# Editing a nanobody against an HTH marR-type domain-containing protein

The target is an HTH marR-type domain-containing protein from Lactobacillales.

Target sequence: MERLGLTLQRAQNTFNRNVDHFARQLGLTGMQMLIIEYLASFSGEHYIYQKDIEHEFNIRKSTATNILHLMEQKDLITKEVNHKDTRLKVIQLTDKARKMEPEITSYFVSSEKETEKILGSEVKKELIQNLLKLNQILSEK

Starting nanobody: QVQLVESGGGLVQAGGSLRLSCAASGFTLGYYSSAWYRQAPGKEREWVAAIRSFYGTKKYADSVKGRFTISRDNAKNTVYLQMNSLKPEDTAVYYCYVKYGKKYWGQGTQVTVSA

Predicted structure:
């Protein structure tokens, strides 16, 4: 009988390898690609701060700071001072990063279609619901 | 063939509630971020709320936070805007919006909030 935790870890490692492989073709790490997708979802209409990224991806502040610093060095994002609260910096995509958005979106859409083909729509839906349930309950302990 | 069809608009008294629906056809709505915009007469179209692809992270304009709730039902391929505690200032045509390389807009649904 396989352990659930080990099975999840192996599946996640496979997904991460595929994301990393595709991201390298764009000159990105997998996490940089995920952050670009996130920022593009809300581009131009609201302020996105580092704390939003920390929460979305469930990563530590120091990790987010390091990743965003590298993205800034690669000219993928800018940090602008919020005029209403100068302690806050708004994270925005550069034009360089925005041009990558269609390929990134296409990758994730294709990936979701592929897993649906492999599992079938109902099995995939049930798997996601159960993983969300587990994550919620286990995070409360 | 991509279509977005809004419904649920109407006339309501201040303090009332409405639920807007945007039914999508021709694509899987949950693969893309969805948004609601509104346009009052003589004003620019303004963003109201958005729900992110996949995870469904939700964001709201400051003017509607705490009163409006965006949600998505992937099984019905539909995104919703629950509008509570409506004010006359919320009177506008409300548009459903999806972006994926191309911009897709619904035709809009009128919401009128009387004093």
């Amino acid at each position: 009988m396989e352990r659930l935790g080990l099975t999840l870890q192996r599946a996640q490692n496979t997904f991460n390898r595929n994301v990393d492989h595709f991201a390298r073709q764009l000159g990105l790490t997998g996490m940089q690609m995920l952050i670009i997708e996130y920022l593009a979802s809300f581009s131009g209409e609201h302020y996105i701060y580092q704390k939003d990224i920390e929460h979305e991806f469930n990563i530590r502040k120091s990790t987010a700071t390091n990743i965003l610093h590298l993205m800034e060095q690669k000219d993928l994002i800018t940090k602008e001072v919020n005029h209403k609260d100068t302690r806050l910096k708004v994270i925005q995509l550069t034009d360089k990063a925005r041009k990558m958005e269609p390929e990134i979106t296409s990758y994730f859409v294709s990936s979701e279609k592929e897993t649906e083909k492999i599992l079938g729509s109902e099995v995939k839906k049930e798997l996601i619901q159960n993983l969300l349930k587990l994550n919620q309950i286990l995070s409360e302990k | 063939q991509v279509q977005l069809v809004e419904s649920g608009g109407g006339l309501v008294q201040a303090g009332g509630s409405l639920r807007l629906s945007c039914a999508a056809s021709g694509f899987t709505l949950g693969y893309y971020s969805s948004a609601w915009y509104r346009q009052a007469p003589g004003k620019e179209r303004e963003w109201v709320a958005a729900i992110r692809s996949f995870y469904g992270t939700k964001k709201y304009a400051d003017s509607v936070k705490g009163r409006f709730t965006i949600s998505r039902d992937n099984a019905k391929n539909t995104v919703y805007l629950q509008m509570n505690s409506l004010k006359p200032e919320d009177t506008a045509v409300y548009y459903c919006y999806v972006k994926y390389g191309k911009k897709y807009w619904g035709q809009g649904t009128q919401v009128t909030v009387s004093a």

Every structure and binding outcome here is computed by a model, and none is measured.

## The CDR1 and CDR2 loops

Does G to I at position 56 of the nanobody make a stronger binder, a weaker one, or neither? Neither, by prediction. Glycine and isoleucine both lack a lasting target contact at this CDR2 site. The starting design remains our reference, the best so far, on which each candidate is built and against which it is judged.

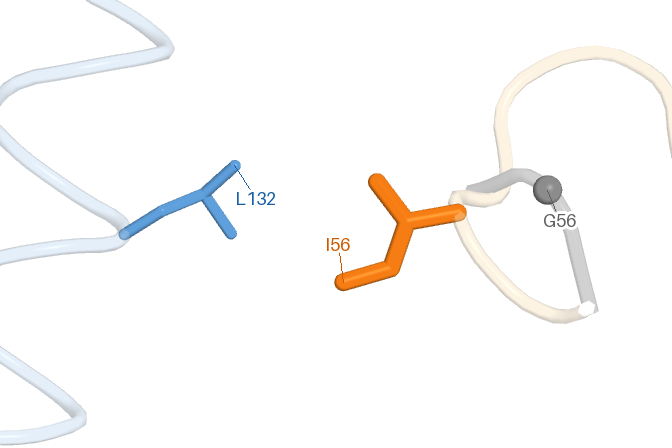
G to I at position 56, with the old side chain gray, the new one orange and target L132 blue. Here and below, any dashes link polar atoms that lie close in one sampled model; a bond that most other predictions lack is treated as absent in the text.

How does Y to W at position 32 affect the favorability of binding? It is predicted to go down. This CDR1 tyrosine rests against target T105 and V109, whereas the tryptophan candidate cannot be placed reliably. The larger ring may fit poorly against that helix.

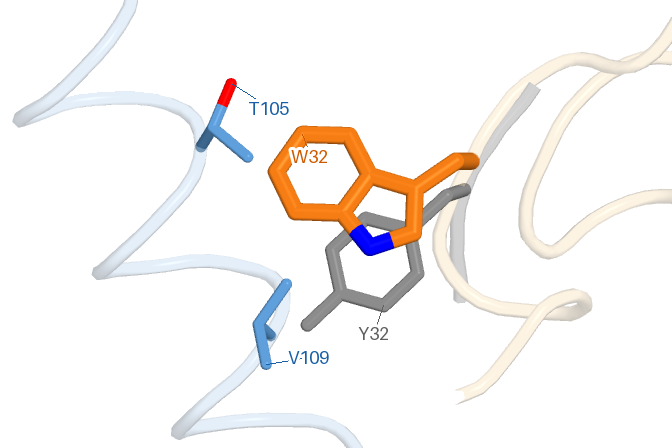
Y to W at position 32, with target T105 and V109.

What's the verdict on R to D at position 52? Unfavorable: far weaker predicted binding. The arginine forms salt bridges with target E37 and E56 and lies against Y38, S41 and F42. With aspartate, no dependable binding arrangement emerges, plausibly because those glutamates repel its negative charge.

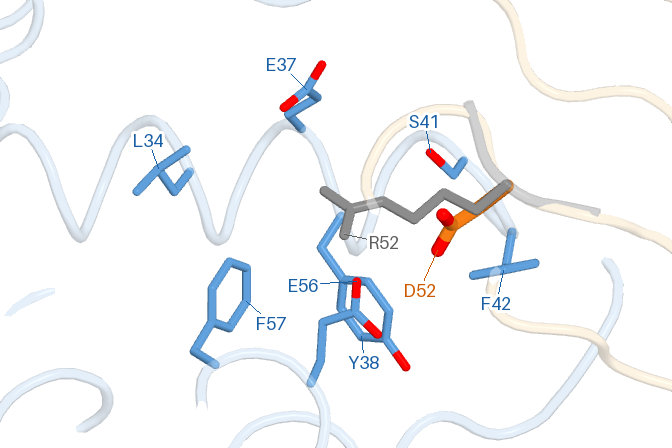
R to D at position 52, laid onto the earlier pose, with target E37, Y38, F42 and E56.

Where do S to V at position 33 and S to L at position 53 together belong: stronger, weaker or unchanged? Weaker, the model says, and the pose becomes uncertain. Binder S33 hydrogen-bonds to target S41, while binder S53 grazes target E37. Both edits trade a hydroxyl for hydrophobic bulk, and we cannot separate their effects.

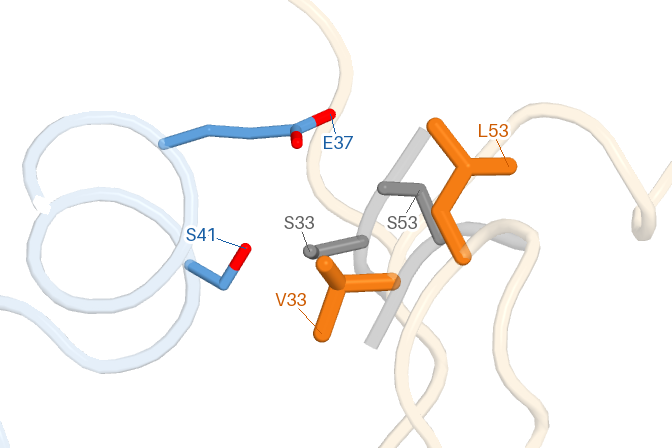
S to V at position 33 and S to L at position 53, with target E37 and S41.

What does R to S at position 52 do to the favorability of binding? It goes up in the prediction, and this candidate becomes the reference. Serine gives up the salt bridges for a hydrogen bond to target E56. The pose shifts: binder S33 reaches target F42, binder F54 reaches target L34, and binder Y31 leaves target V109 and K113 for K124. Removing arginine may allow a better overall fit.

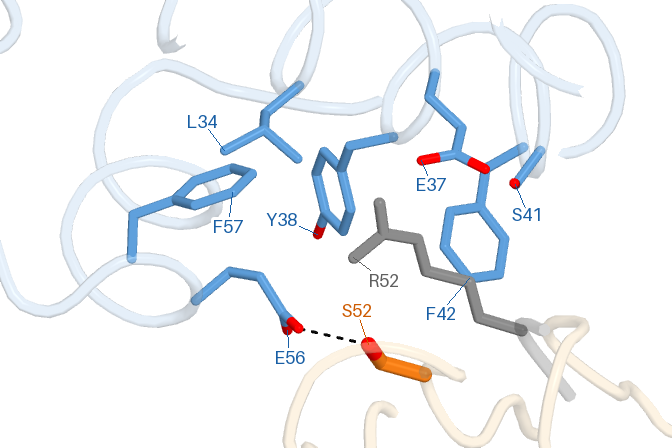
R to S at position 52, with target E37, Y38, F42 and E56.

How should we judge S to Y at position 52? Favorably: predicted binding strengthens, and tyrosine enters the reference. Where serine offers a hydrogen bond to target E56, tyrosine nestles among target Y38, S41, F42, H46 and E56 and hydrogen-bonds to H46. Covering this partly aromatic surface without adding charge probably helps.

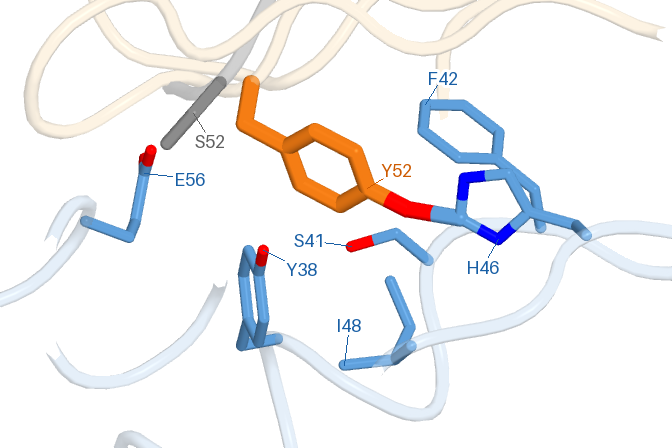
S to Y at position 52, with target Y38, F42, H46 and E56.

Is the binder stronger, weaker or unchanged with Y to D at position 31 and A to G at position 50? It is predicted to be far weaker, with no trustworthy pose. In the reference, Y31 leans on target K124 and I128, and binder A50 on target F42. Both edits remove packing surface, so either could be responsible.

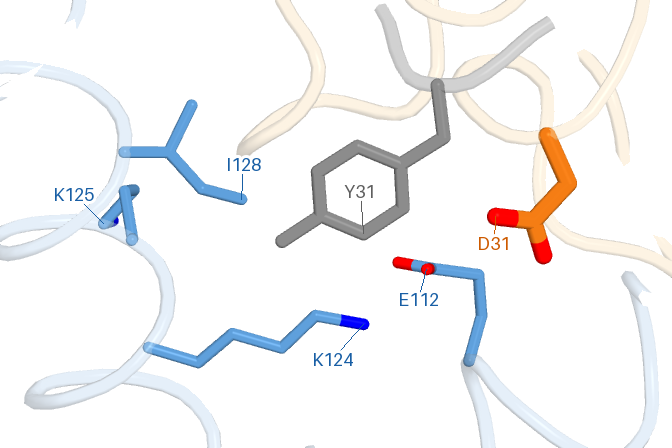
Y to D at position 31, with target E112, K124, K125 and I128.

How does the favorability of binding respond to S to A at position 33? The model has it falling. Alanine touches target F42 just as serine does, so the local contact explains little. The cost may lie elsewhere: binder Y37 loses its hydrogen bond to the backbone of target S43, and binder F54 leaves target F57.

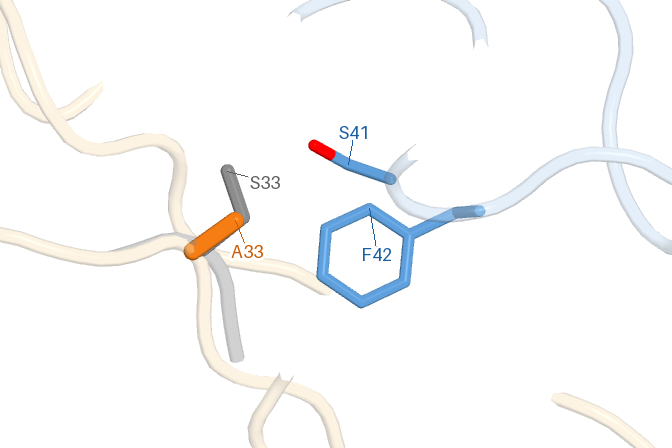
S to A at position 33, with target S41 and F42.

What's the call on Y to N at position 31 with Y to G at position 52? Unfavorable: much weaker modelled binding, and no settled placement. The first edit removes the ring against target K124 and I128, and the second the ring among target Y38, F42 and H46. Losing both probably strips away too much packing, though each edit's share is unknown.

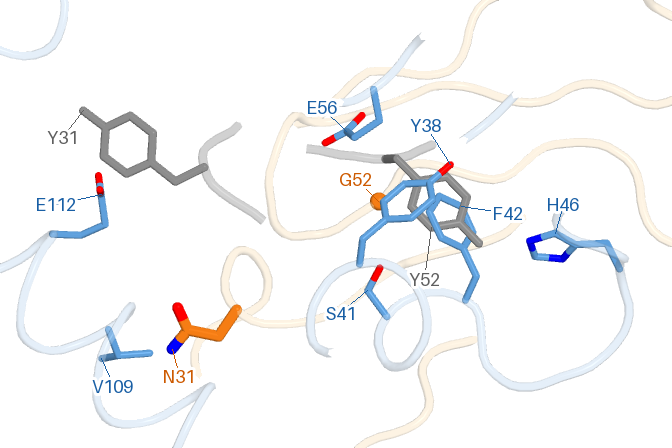
Y to G at position 52 and Y to N at position 31, with target Y38, F42, H46, V109 and E112.

Which bin takes S to D at position 33: stronger, weaker or no change? Weaker, as computed. Aspartate keeps the contact with target F42 and adds a hydrogen bond to target S41, while binder Y37 switches from target S43 to E45. The added contacts do not explain the decline, but partly burying a charge may cost more than they repay.

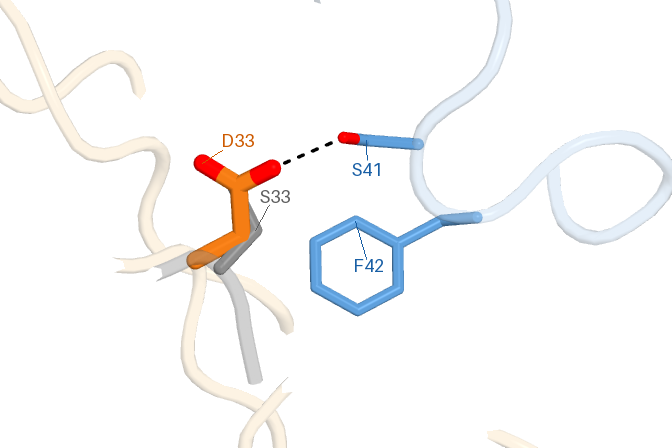
S to D at position 33, with target S41 and F42.

## CDR3, CDR1 and the helix around target V109

What happens to the favorability of binding with Y to A at position 100 and K to E at position 103? It is predicted to rise, and both CDR3 edits join the reference. Position 100 gives up its contact with target V109, and position 103, previously without a steady partner, just brushes target S43. Binder Y31 moves from target K124 and I128 onto V109 and hydrogen-bonds to target E116. Removing one tyrosine may make room for the other, although neither edit is tested alone.

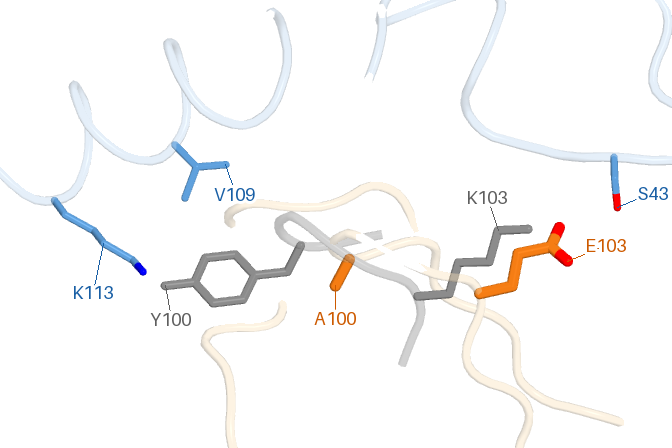
Y to A at position 100 and K to E at position 103, with target S43, V109 and K113.

What's the verdict on Y to L at position 31? Unfavorable: weaker predicted binding. Tyrosine spans target V109, E112 and K113 and hydrogen-bonds to E116, while leucine retains only E112. This site appears to reward the ring's reach and hydroxyl beyond simple hydrophobicity.

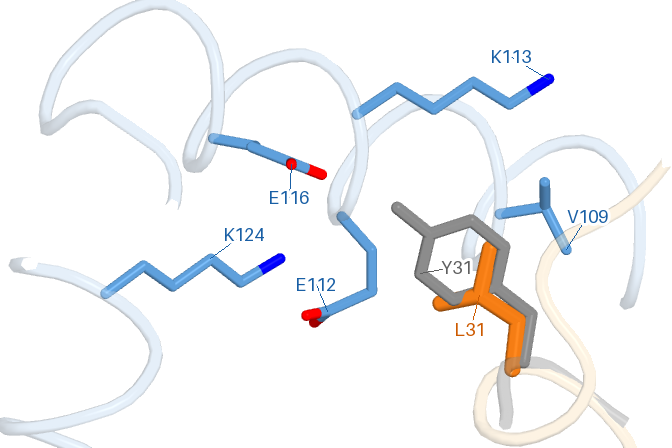
Y to L at position 31, with target V109, E112, K113 and E116.

Do Y to A at position 31 and Y to R at position 32 strengthen binding, weaken it or leave it alone? They weaken it greatly in the model. Neither new residue holds a contact, so the tyrosines' grip along the target helix from T105 to E116 is gone. That suggests the pair matters, without telling us how the loss divides.

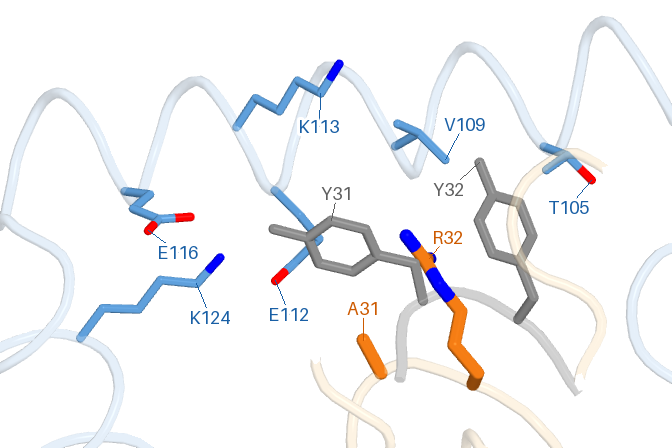
Y to A at position 31 and Y to R at position 32, with target T105, V109, E112, K113 and E116.

## The surface around target S41 and E56

How is the favorability of binding affected by S to A at position 33 with G to I at position 56? It drops, by prediction. Position 33 still meets target F42, and isoleucine, unlike glycine, skims target L132. Binder F54, however, loses target L34, Y38 and F57, which may account for the decline.

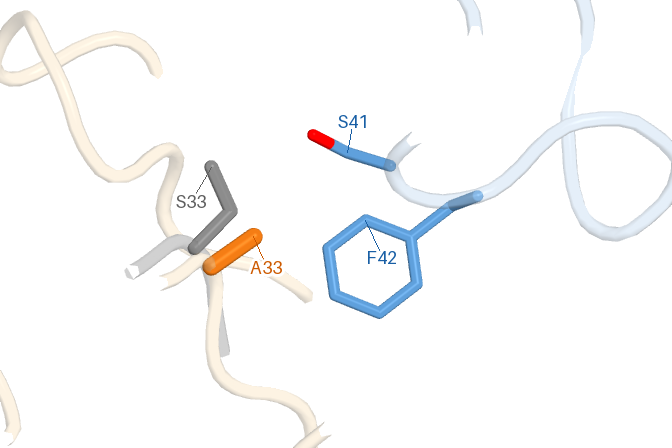
S to A at position 33, with target S41 and F42.

How should we judge S to A at position 33 with Y to N at position 52? Favorably: predicted binding is stronger, and both edits pass into the reference. Position 33 shifts from target F42 to S41. Asparagine exchanges tyrosine's packing and its hydrogen bond to target H46 for a hydrogen bond to target E56, while binder W47 gains target E45 and binder K59 gains target F42. Since the alanine edit alone hurts an earlier reference, its effect may depend on what occupies position 52, or asparagine may simply outweigh it.

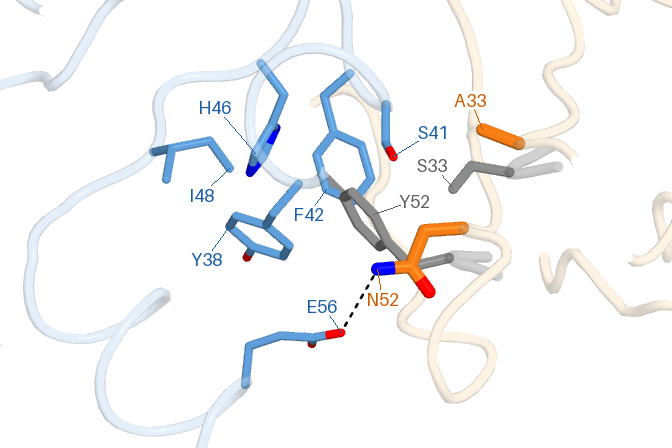
Y to N at position 52 and S to A at position 33, with target S41, F42, H46 and E56.

Where would you put Y to G at position 55 with G to I at position 56: stronger, weaker or unchanged? Far weaker, the model predicts. Position 55 loses its light touch on target E56 and L132, while position 56 gains contact with target H55 and E56. The damage may lie across the interface, where binder Y31 loses target K113 and E116, and binder Y32 loses target T105.

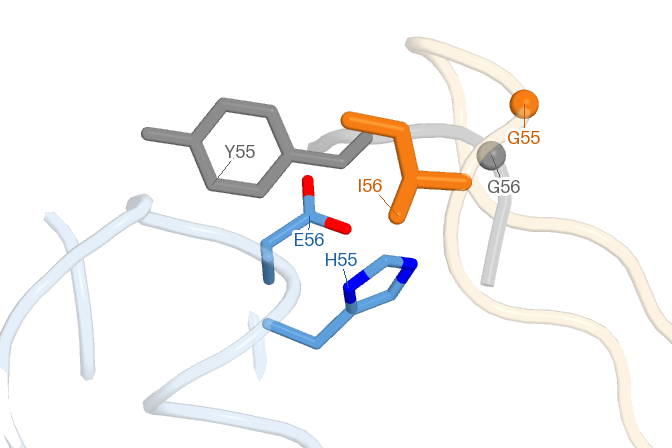
G to I at position 56 and Y to G at position 55, with the old binder laid onto the new pose beside target H55 and E56.

What do N to S at position 52 and G to I at position 56 do to the favorability of binding? It is computed to go down. Serine keeps the hydrogen bond to target E56 and adds packing against Y38 and F42, and isoleucine newly meets target H55 and E56. Yet CDR1 again loses target T105, K113 and E116, suggesting that a closer fit in one loop comes at another's expense.

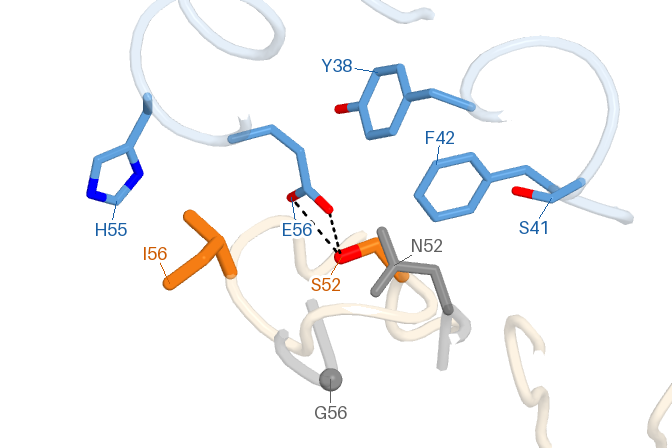
N to S at position 52 and G to I at position 56, with target Y38, F42, H55 and E56.

What's the verdict on G to I at position 56 alone, in the present reference? Unfavorable: far weaker predicted binding, although the same edit makes little difference to the starting design. Isoleucine adds only a glancing contact with target L132, while binder N52 switches its hydrogen bond from target E56 to S41 and binder F54 loses target F57. Glycine has no steady partner, but its small size or backbone freedom may now help arrange the loop.

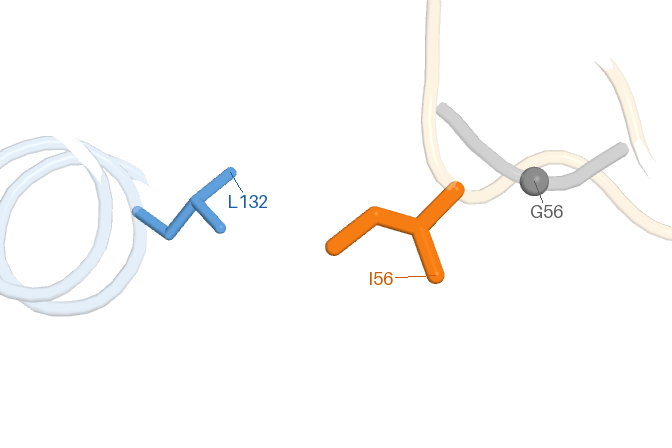
G to I at position 56, with target L132.

## The whole interface

The best design is the candidate that pairs A33 with N52 and inherits A100 and E103. It is predicted to bind far better than the start, and its interface is modelled with confidence.

Final nanobody: QVQLVESGGGLVQAGGSLRLSCAASGFTLGYYASAWYRQAPGKEREWVAAINSFYGTKKYADSVKGRFTISRDNAKNTVYLQMNSLKPEDTAVYYCYVKAGKEYWGQGTQVTVSA

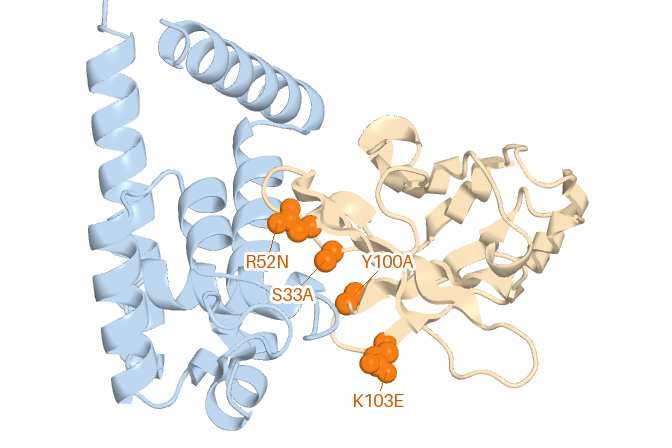
The final complex, with the target pale blue, the binder pale orange and the side chains that differ from the start as orange spheres.

So what does this target want? In CDR1, the predictions favor tyrosines at positions 31 and 32. The first lies along target V109, E112 and K113 and hydrogen-bonds to E116, and the second covers target T105 and V109.

In CDR2, they favor an uncharged side chain that can hydrogen-bond at position 52, with the best result from asparagine paired with a small alanine at position 33. Binder N52 and T57 both bond to target E56, and the aromatic binder F54 sits among target L34, E37, Y38, E56 and F57. Binder A50 and K59 cover target F42, and that lysine forms a salt bridge with target D52. Framework residues Y37, W47 and Y60 meet the target loop at E45 and H46. Most of these supporting positions are never edited, so their preferences are inferred from the structure alone.

The predictions argue against aspartate at positions 33 and 52, replacing the tyrosine at position 31 or 32, and putting isoleucine in place of G56 in the final loop. They favor edits that keep CDR1 and CDR2 seated together over those that add contacts in one loop while loosening the other.